# Sequence changes in a nanobody designed against a DUF721 protein

The target was a DUF721 domain-containing protein from Fibrobacterota. Its binding site was a largely helical surface on which hydrophobic side chains lay alongside polar and charged ones.

Target sequence: MKKSNPPERIGAIVESILSQRGYLKPCMELGVVRAWPELVGKTLADITECTRVDEGTLYVRVESAPWRQEISFMKNRLLSKIKTETGCNTIEDIVFY

Starting nanobody: EVQLVESGGGLVQPGGSLRLSCAASGRTDDIDVMAWYRQAPGKGRELVAGIIGNTITNYADSVKGRFTISRDNAKNTLYLQMNSLRPEDTAVYYCAAGELFEFRSIDFDESDMDYWGQGTLVTVSS

Modelled complex:
């Protein structure tokens, strides 16, 4: 008789299946988009809009050219913060437009 | 872990000019926000001017057109050029610094600033 999996292994099996079918990457990256306000704080969240991830690149609309210039100097800090705070490792670049 | 040291204060006549400097040292890599505050005798401390990076500035209405904030990131130095000085500009001027990711608004609230200098006195008097 087939026994059910131990409870603590069901989550790992689901993650493995999602990864094999290409669903985990889009789910993790959507998590980054939704977490953007908390990642950057209220001041930056009020003047930016995190819109999508495409081929490992996070797209962020910035309301003005002076802000776009200043936030672009923070790109490496933001990439590190994404990995640390969300666990998403598939985002390798940010484009500010 | 960040130290801020102001200099350039002194006595100046009304209509004169003065340039304040603030040198930042220590772990300055994440310092995105710097500002000047002042406290006149018997008054609360108020924002004079703030700068985010090198280009995004905010000035108190009372100093617009007379004061200019600027920053030299290569030297980790903040400046305040004060022109057309008036007796009401007499105060202790403080340098402050912080990180943009912890900044709650662009009004440069004191509570968002992590580091403070000791202050430099500016006296505008005949």
């Amino acid at each position: 008789m087939k026994k059910s999996n131990p409870p603590e292994r069901i989550g790992a099996i689901v993650e493995s299946i999602l990864s094999q079918r290409g669903y985990l990457k889009p789910c993790m990256e959507l998590g980054v988009v939704r977490a953007w306000p908390e990642l950057v704080g209220k001041t930056l969240a009020d003047i930016t809009e995190c819109t999508r991830v495409d081929e490992g690149t996070l797209y962020v609309r910035v309301e003005s050219a002076p802000w776009r210039q200043e936030i672009s100097f923070m790109k490496n800090r933001l990439l590190s913060k994404i990995k640390t705070e969300t666990g998403c490792n598939t985002i390798e670049d940010i484009v500010f437009y | 872990e960040v130290q801020l040291v102001e200099s350039g204060g002194g006595l100046v006549q009304p209509g004169g000019s003065l340039r304040l400097s603030c040198a930042a040292s220590g772990r300055t890599d994440d310092i995105d926000v710097m500002a000047w505050y002042r406290q006149a005798p018997g008054k609360g401390r108020e924002l004079v001017a703030g700068i985010i990076g090198n280009t995004i500035t905010n000035y108190a209405d009372s100093v617009k057109g007379r004061f200019t904030i600027s920053r030299d990131n290569a030297k980790n130095t903040l400046y305040l050029q004060m022109n057309s000085l008036r007796p009401e500009d007499t105060a202790v001027y403080y340098c402050a610094a912080g990180e943009l990711f912890e900044f709650r608004s662009i009004d440069f609230d004191e509570s968002d600033m992590d580091y403070w200098g000791q202050g430099t006195l500016v006296t505008v008097s005949s």

All structures and effects on binding described here were computed, and none was measured at the bench. Residues were numbered sequentially along each chain, without an antibody numbering scheme. At each step, a script altered the best design so far, called the parent sequence, and the variant was compared with it.

In the starting model, the binder's first loop, CDR1, formed salt bridges to target Arg77. CDR2 lay against target Pro66, Trp67 and Glu70. CDR3 covered target Leu44, Trp67, Met74, Leu78 and Lys81, and made backbone hydrogen bonds with Thr43.

## Gly53 to Tyr, Thr55 to Ser and Phe101 to Leu

Changing Gly53 to Tyr, Thr55 to Ser and Phe101 to Leu gave a poorer predicted binder. In the parent sequence, Gly53 grazed target Glu70, Thr55 hydrogen-bonded to it, and Phe101 rested on target Leu44, Met74, Leu78 and Lys81. The smaller leucine may have covered that patch less fully, but the variant could not be placed reliably.

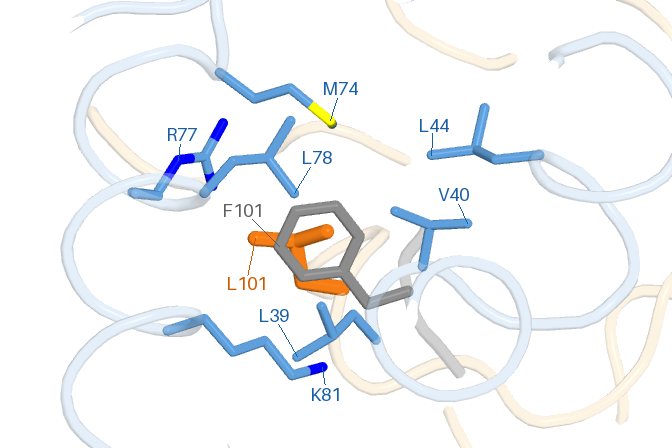
Phe101 to Leu near target Leu44, Met74 and Leu78, with the old side chain gray, the new one orange and target residues blue. Only one of the repeated predictions is pictured each time, with dashes for its possible hydrogen bonds; the discussion ignores those that don't recur across predictions.

## Asp32 to Glu, Gly53 to Ala and Asn54 to Leu

A far poorer predicted binder resulted from Asp32 to Glu, Gly53 to Ala and Asn54 to Leu. Asp32 had touched target Met74 and paired with Arg77, while Asn54 made a backbone hydrogen bond with target Glu70. No dependable complex emerged, so a mispositioned acid and a distorted CDR2 both remained possible causes.

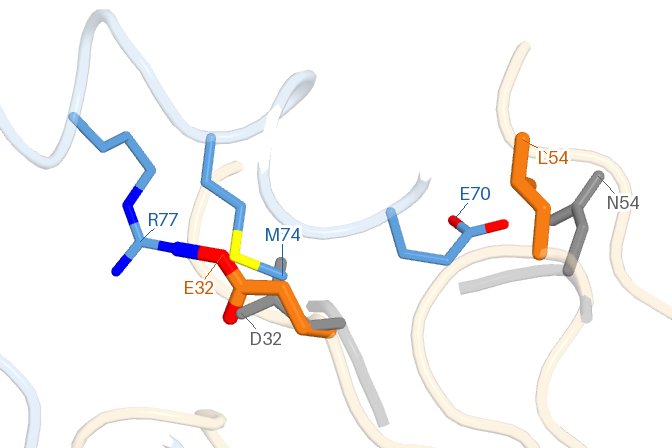
Asp32 to Glu and Asn54 to Leu, with target Glu70, Met74 and Arg77.

## Ile52 to His

On its own, Ile52 to His produced a far poorer predicted binder. The isoleucine had packed against target Trp67. Although the variant's placement was uncertain, the result suggested that a polar imidazole was a poor substitute for a hydrophobic side chain beside this tryptophan.

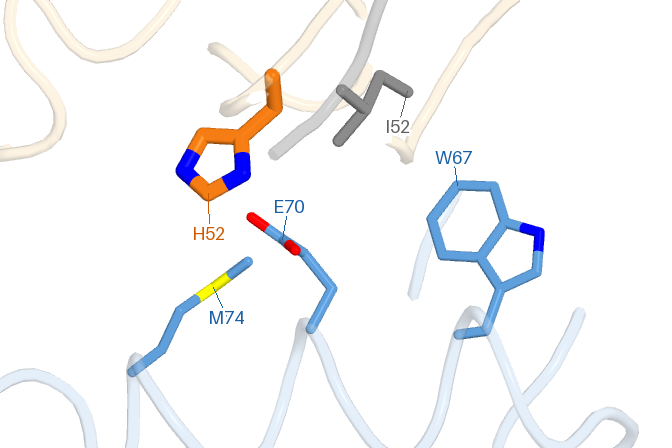
Ile52 to His beside target Trp67, Glu70 and Met74.

## Ile56 to Leu, Phe101 to Arg and Arg104 to Gln

With Ile56 to Leu, Phe101 to Arg and Arg104 to Gln, the nanobody was a much poorer predicted binder. Ile56 had contacted target Pro66, Trp67 and Glu70, whereas Arg104 only brushed target Lys42 and Thr43. Putting a charge on the largely hydrophobic patch under Phe101 was a plausible cause, though no trustworthy structure was available to support it.

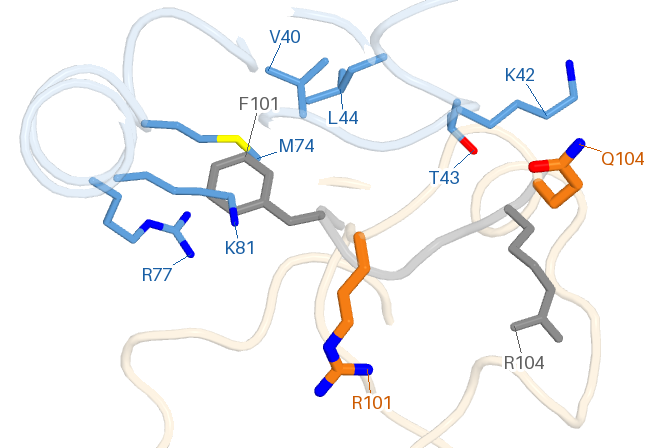
Phe101 to Arg and Arg104 to Gln, overlaid on the parent's pose near target Lys42, Thr43, Leu44 and Met74.

## Asn54 to Lys and Ile56 to Trp

Combining Asn54 to Lys with Ile56 to Trp yielded a far poorer predicted binder. Both original residues had engaged target Glu70, and Ile56 also met target Pro66 and Trp67. The bulky indole may have crowded this surface, but the new contacts could not be established.

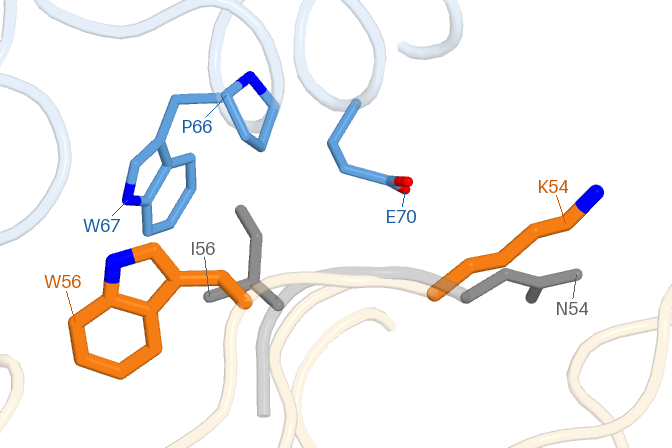
Asn54 to Lys and Ile56 to Trp, with target Pro66, Trp67 and Glu70.

## Ile52 to Phe, Gly53 to Asn and Phe101 to Leu

The variant carrying Ile52 to Phe, Gly53 to Asn and Phe101 to Leu was a poorer predicted binder. It altered side chains facing target Trp67 and the Leu44 patch, and its position on the target was unresolved. The loss was smaller than with His52 alone, hinting that position 52 tolerated a nonpolar ring better than a polar one.

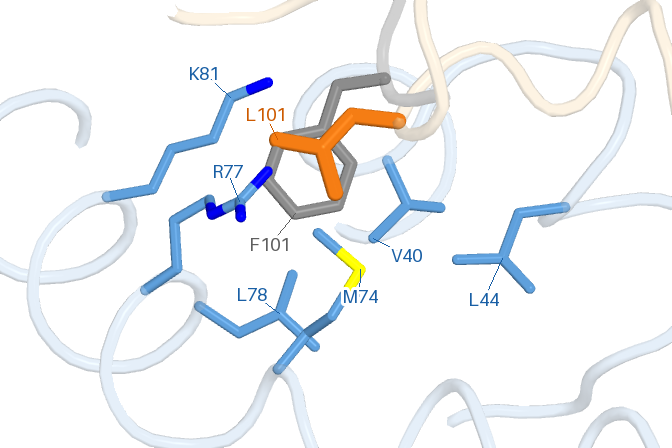
Phe101 to Leu among target Val40, Leu44, Met74 and Leu78.

## Leu100 to Ile and Glu102 to Lys

Leu100 to Ile together with Glu102 to Lys made a better predicted binder, and both changes were carried forward. Ile100 kept the contacts with target Leu44 and Met74 but exchanged Trp67 for Thr43. Binder Phe101 traded target Met74 for Arg77, and binder Ile106 lost its packing on Trp67. Branching nearer the backbone may have seated CDR3 more favorably. Position 102 made no lasting contact before or after, although an effect of its charge reversal could not be excluded.

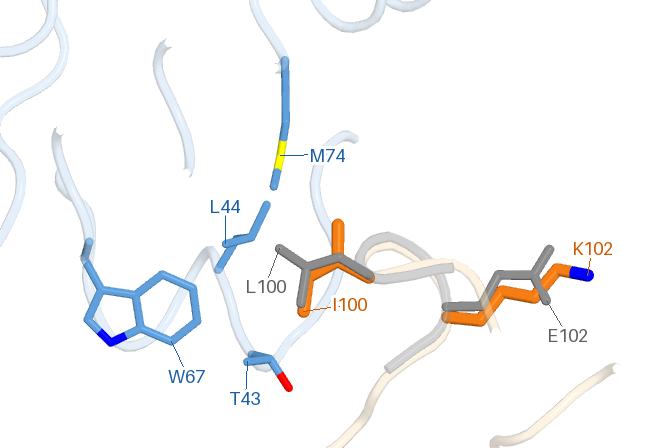
Leu100 to Ile and Glu102 to Lys, with target Thr43, Leu44, Trp67 and Met74.

## Gly98 to Val

Changing Gly98 to Val left a comparable predicted binder, and the parent sequence was retained. Neither residue consistently touched the target. Binder Phe103 gained packing on target Thr43, while binder Asp30 and Phe101 lost packing on Arg77, shifts that may have offset each other.

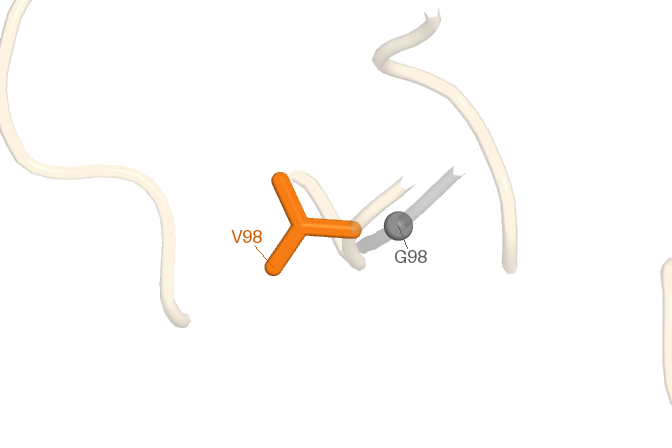
Gly98 to Val, with no target residue near enough to be drawn.

## Asp30 to Asn, Glu99 to Asp and Ile106 to Gln

Asp30 to Asn, Glu99 to Asp and Ile106 to Gln gave a better predicted binder, which became the parent sequence. Position 30 exchanged its salt bridge with target Arg77 for a hydrogen bond, while Asp99 formed a salt bridge to that arginine, which Glu99 had scarcely reached. Gln106 packed on target Trp67, where isoleucine had made only glancing contact. Either new interaction could have contributed.

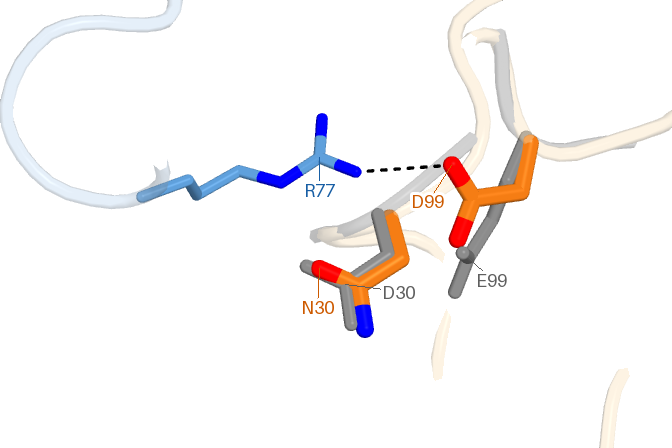
Asp30 to Asn and Glu99 to Asp around target Arg77.

## Ile56 to Phe, Phe101 to Arg and Gln106 to Tyr

Introducing Ile56 to Phe, Phe101 to Arg and Gln106 to Tyr led to a far poorer predicted binder. Ile56 and Gln106 had both leaned on target Trp67, and Phe101 on target Val40, Leu44, Arg77, Leu78 and Lys81. Arginine might have been repelled by the two basic residues, or the new rings might have crowded Trp67, but the complex was too uncertain to tell.

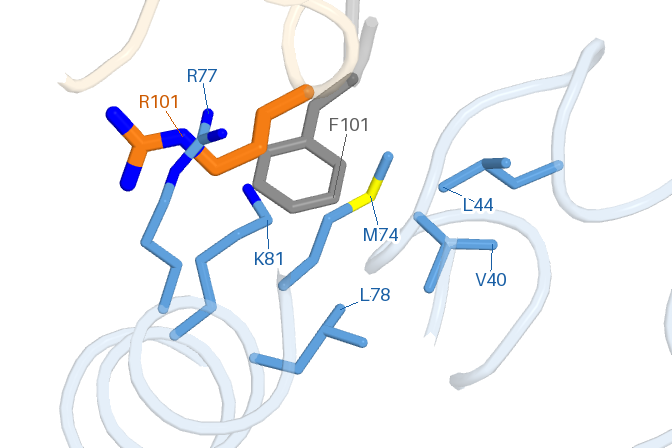
Phe101 to Arg, superimposed on the parent's pose beside target Leu44, Arg77, Leu78 and Lys81.

## Asn30 to Asp

Returning Asn30 to Asp produced a roughly equivalent predicted binder, so Asn30 stayed. A salt bridge to target Arg77 replaced the hydrogen bond, with packing preserved. Either interaction apparently sufficed, implying that the earlier gain came from position 99, position 106 or both.

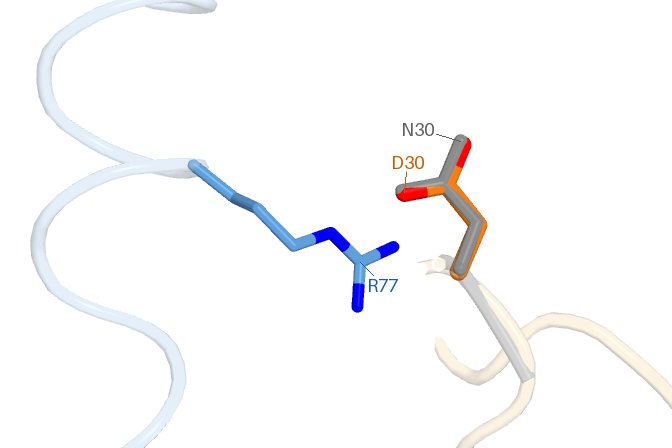
Asn30 to Asp beside target Arg77.

## Asp29 to Glu, Gly53 to His and Phe101 to Met

The step combining Asp29 to Glu, Gly53 to His and Phe101 to Met gave a much poorer predicted binder. His53 hydrogen-bonded to target Glu70 and packed on it and Met74, but binder Asn54 and Thr55 lost their backbone hydrogen bonds with Glu70. Met101 gained target Met74 while losing Leu44 and Lys81, and position 29 lost a marginal contact with Arg77. The added contacts seemingly failed to compensate for those displaced.

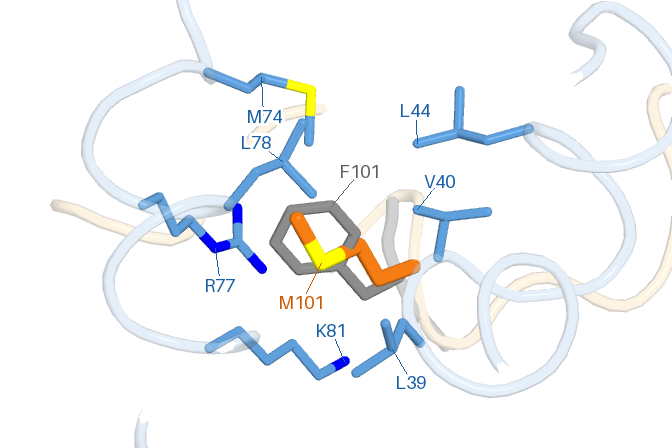
Phe101 to Met among target Val40, Leu44, Met74, Arg77, Leu78 and Lys81.

## Ile56 to Val

Shortening Ile56 to Val made the nanobody a poorer predicted binder. Valine still met target Pro66 and Trp67 but no longer packed on Glu70. Because this change stood alone, it suggested that the reach of isoleucine's extra carbon mattered.

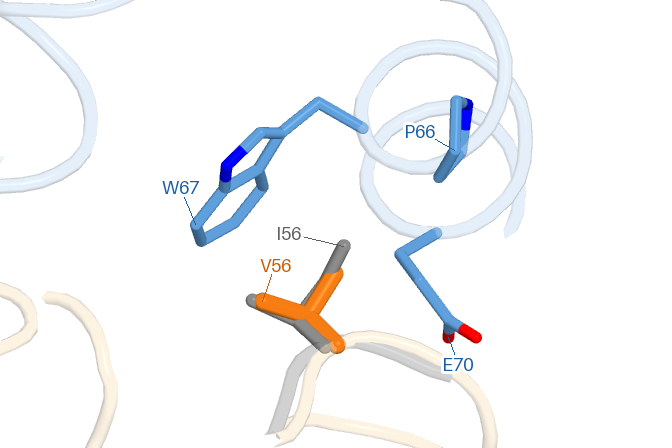
Ile56 to Val beside target Pro66, Trp67 and Glu70.

## Arg104 to Gln

Arg104 to Gln gave neither a better nor a poorer predicted binder and was not kept. Both residues merely skimmed target Lys42 and Thr43, consistent with a peripheral position where charge mattered little.

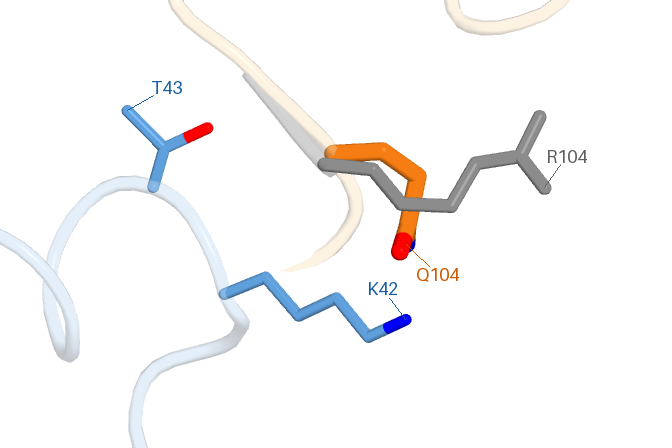
Arg104 to Gln near target Lys42 and Thr43.

## Ile56 to Val, Ile100 to Asp and Ser105 to Ile

After Ile56 to Val, Ile100 to Asp and Ser105 to Ile, the design was a far poorer predicted binder. Ile100 had lain against target Thr43, Leu44 and Met74, and Ser105 had made a backbone hydrogen bond with Thr43. Val56 alone had cost less, which implicated the other changes. Burying aspartate against nonpolar residues was a likely penalty, though no reliable arrangement was obtained.

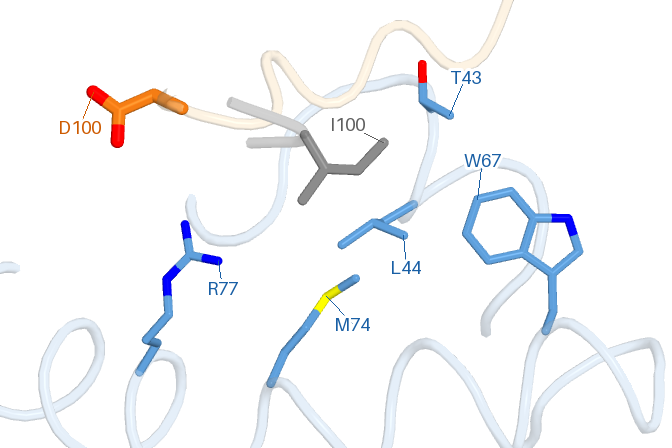
Ile100 to Asp, laid onto the parent's pose near target Thr43, Leu44 and Met74.

## Asn54 to Tyr and Ile56 to Arg

Pairing Asn54 to Tyr with Ile56 to Arg resulted in a poorer predicted binder. Tyr54 preserved the backbone hydrogen bond with target Glu70, while Arg56 packed on target Trp67 and Glu70 but lost Pro66. Incomplete coverage at position 56 may again have been responsible, although the changes were not separated.

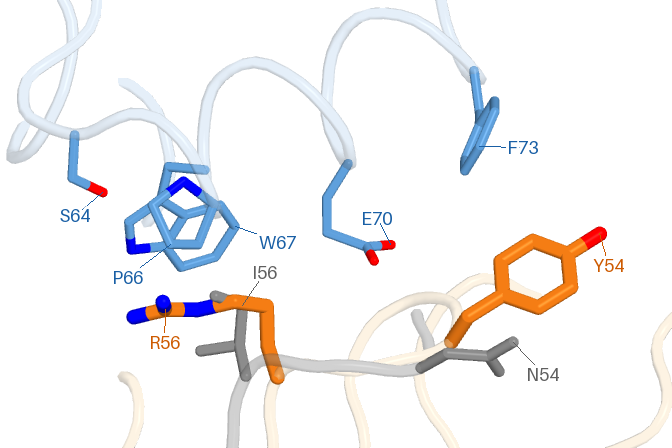
Asn54 to Tyr and Ile56 to Arg, with target Pro66, Trp67, Glu70 and Phe73.

## Phe103 to Leu

The single change Phe103 to Leu produced a better predicted binder and entered the parent sequence. Leu103 retained a backbone hydrogen bond with target Thr43, although the bond linking the two backbones was lost. The contacts did not explain the improvement.

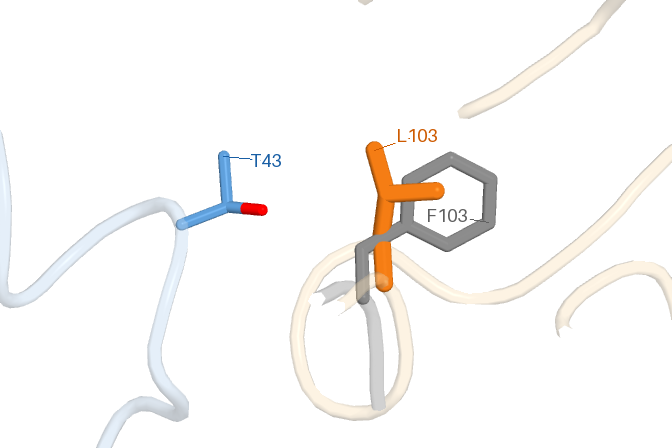
Phe103 to Leu beside target Thr43.

## Asn30 to Asp, Ile52 to Leu and Asp99 to Glu

Changing Asn30 to Asp, Ile52 to Leu and Asp99 to Glu yielded a poorer predicted binder. Asp30 regained its salt bridge with target Arg77, and Leu52 packed on target Glu70 as well as Trp67, but Glu99 lost the Arg77 salt bridge. Since Asp30 alone had been neutral, the longer acid at 99 or the altered branching at 52 was the likelier cause.

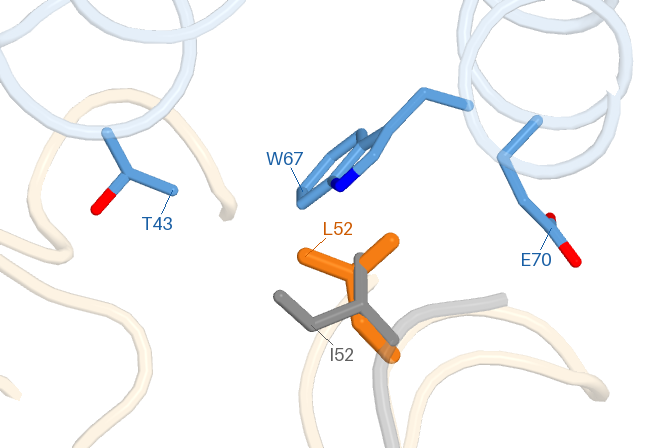
Ile52 to Leu near target Thr43, Trp67 and Glu70.

## The resulting design and what the predictions favored

The best design carried Asp30 to Asn, Glu99 to Asp, Leu100 to Ile, Glu102 to Lys, Phe103 to Leu and Ile106 to Gln. It was a far better predicted binder than the start, with a confidently modelled interface.

Final sequence: EVQLVESGGGLVQPGGSLRLSCAASGRTDNIDVMAWYRQAPGKGRELVAGIIGNTITNYADSVKGRFTISRDNAKNTLYLQMNSLRPEDTAVYYCAAGDIFKLRSQDFDESDMDYWGQGTLVTVSS

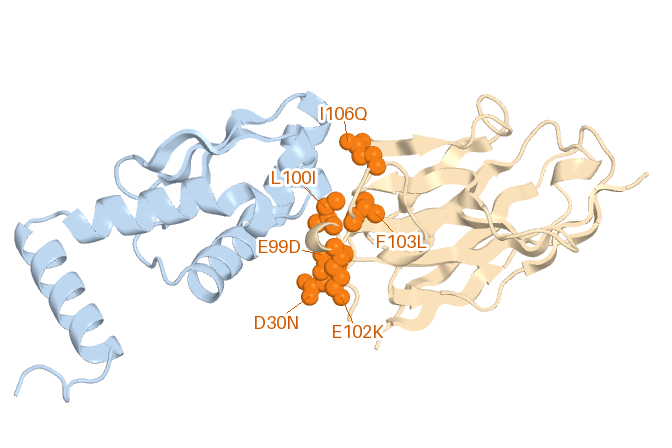
The final complex, with the target pale blue, the binder pale orange and side chains differing from the start as orange spheres.

The predictions favored hydrophobic side chains of particular shapes in two areas. Binder Ile52 and Ile56 packed around target Trp67, and single changes showed the importance of each. Binder Ile100 and Phe101 covered the patch around target Leu44. Every variant replacing Phe101 was a poorer predicted binder, though each also carried other changes.

Around these contacts, the favored design met target Arg77 with aspartates at 32 and 99 and either asparagine or aspartate at 30. It kept backbone hydrogen bonds between positions 54 and 55 and target Glu70, and between positions 103 and 105 and target Thr43. Leucine was preferred to phenylalanine at 103, Gln106 lay on target Trp67, and positions 98 and 104 tolerated the changes tried.

The predictions argued most directly against histidine at 52 and valine at 56. Less directly, through combined changes, they disfavored a charge at 100 or 101, a bulky residue at 56, and the replacement of Gly53.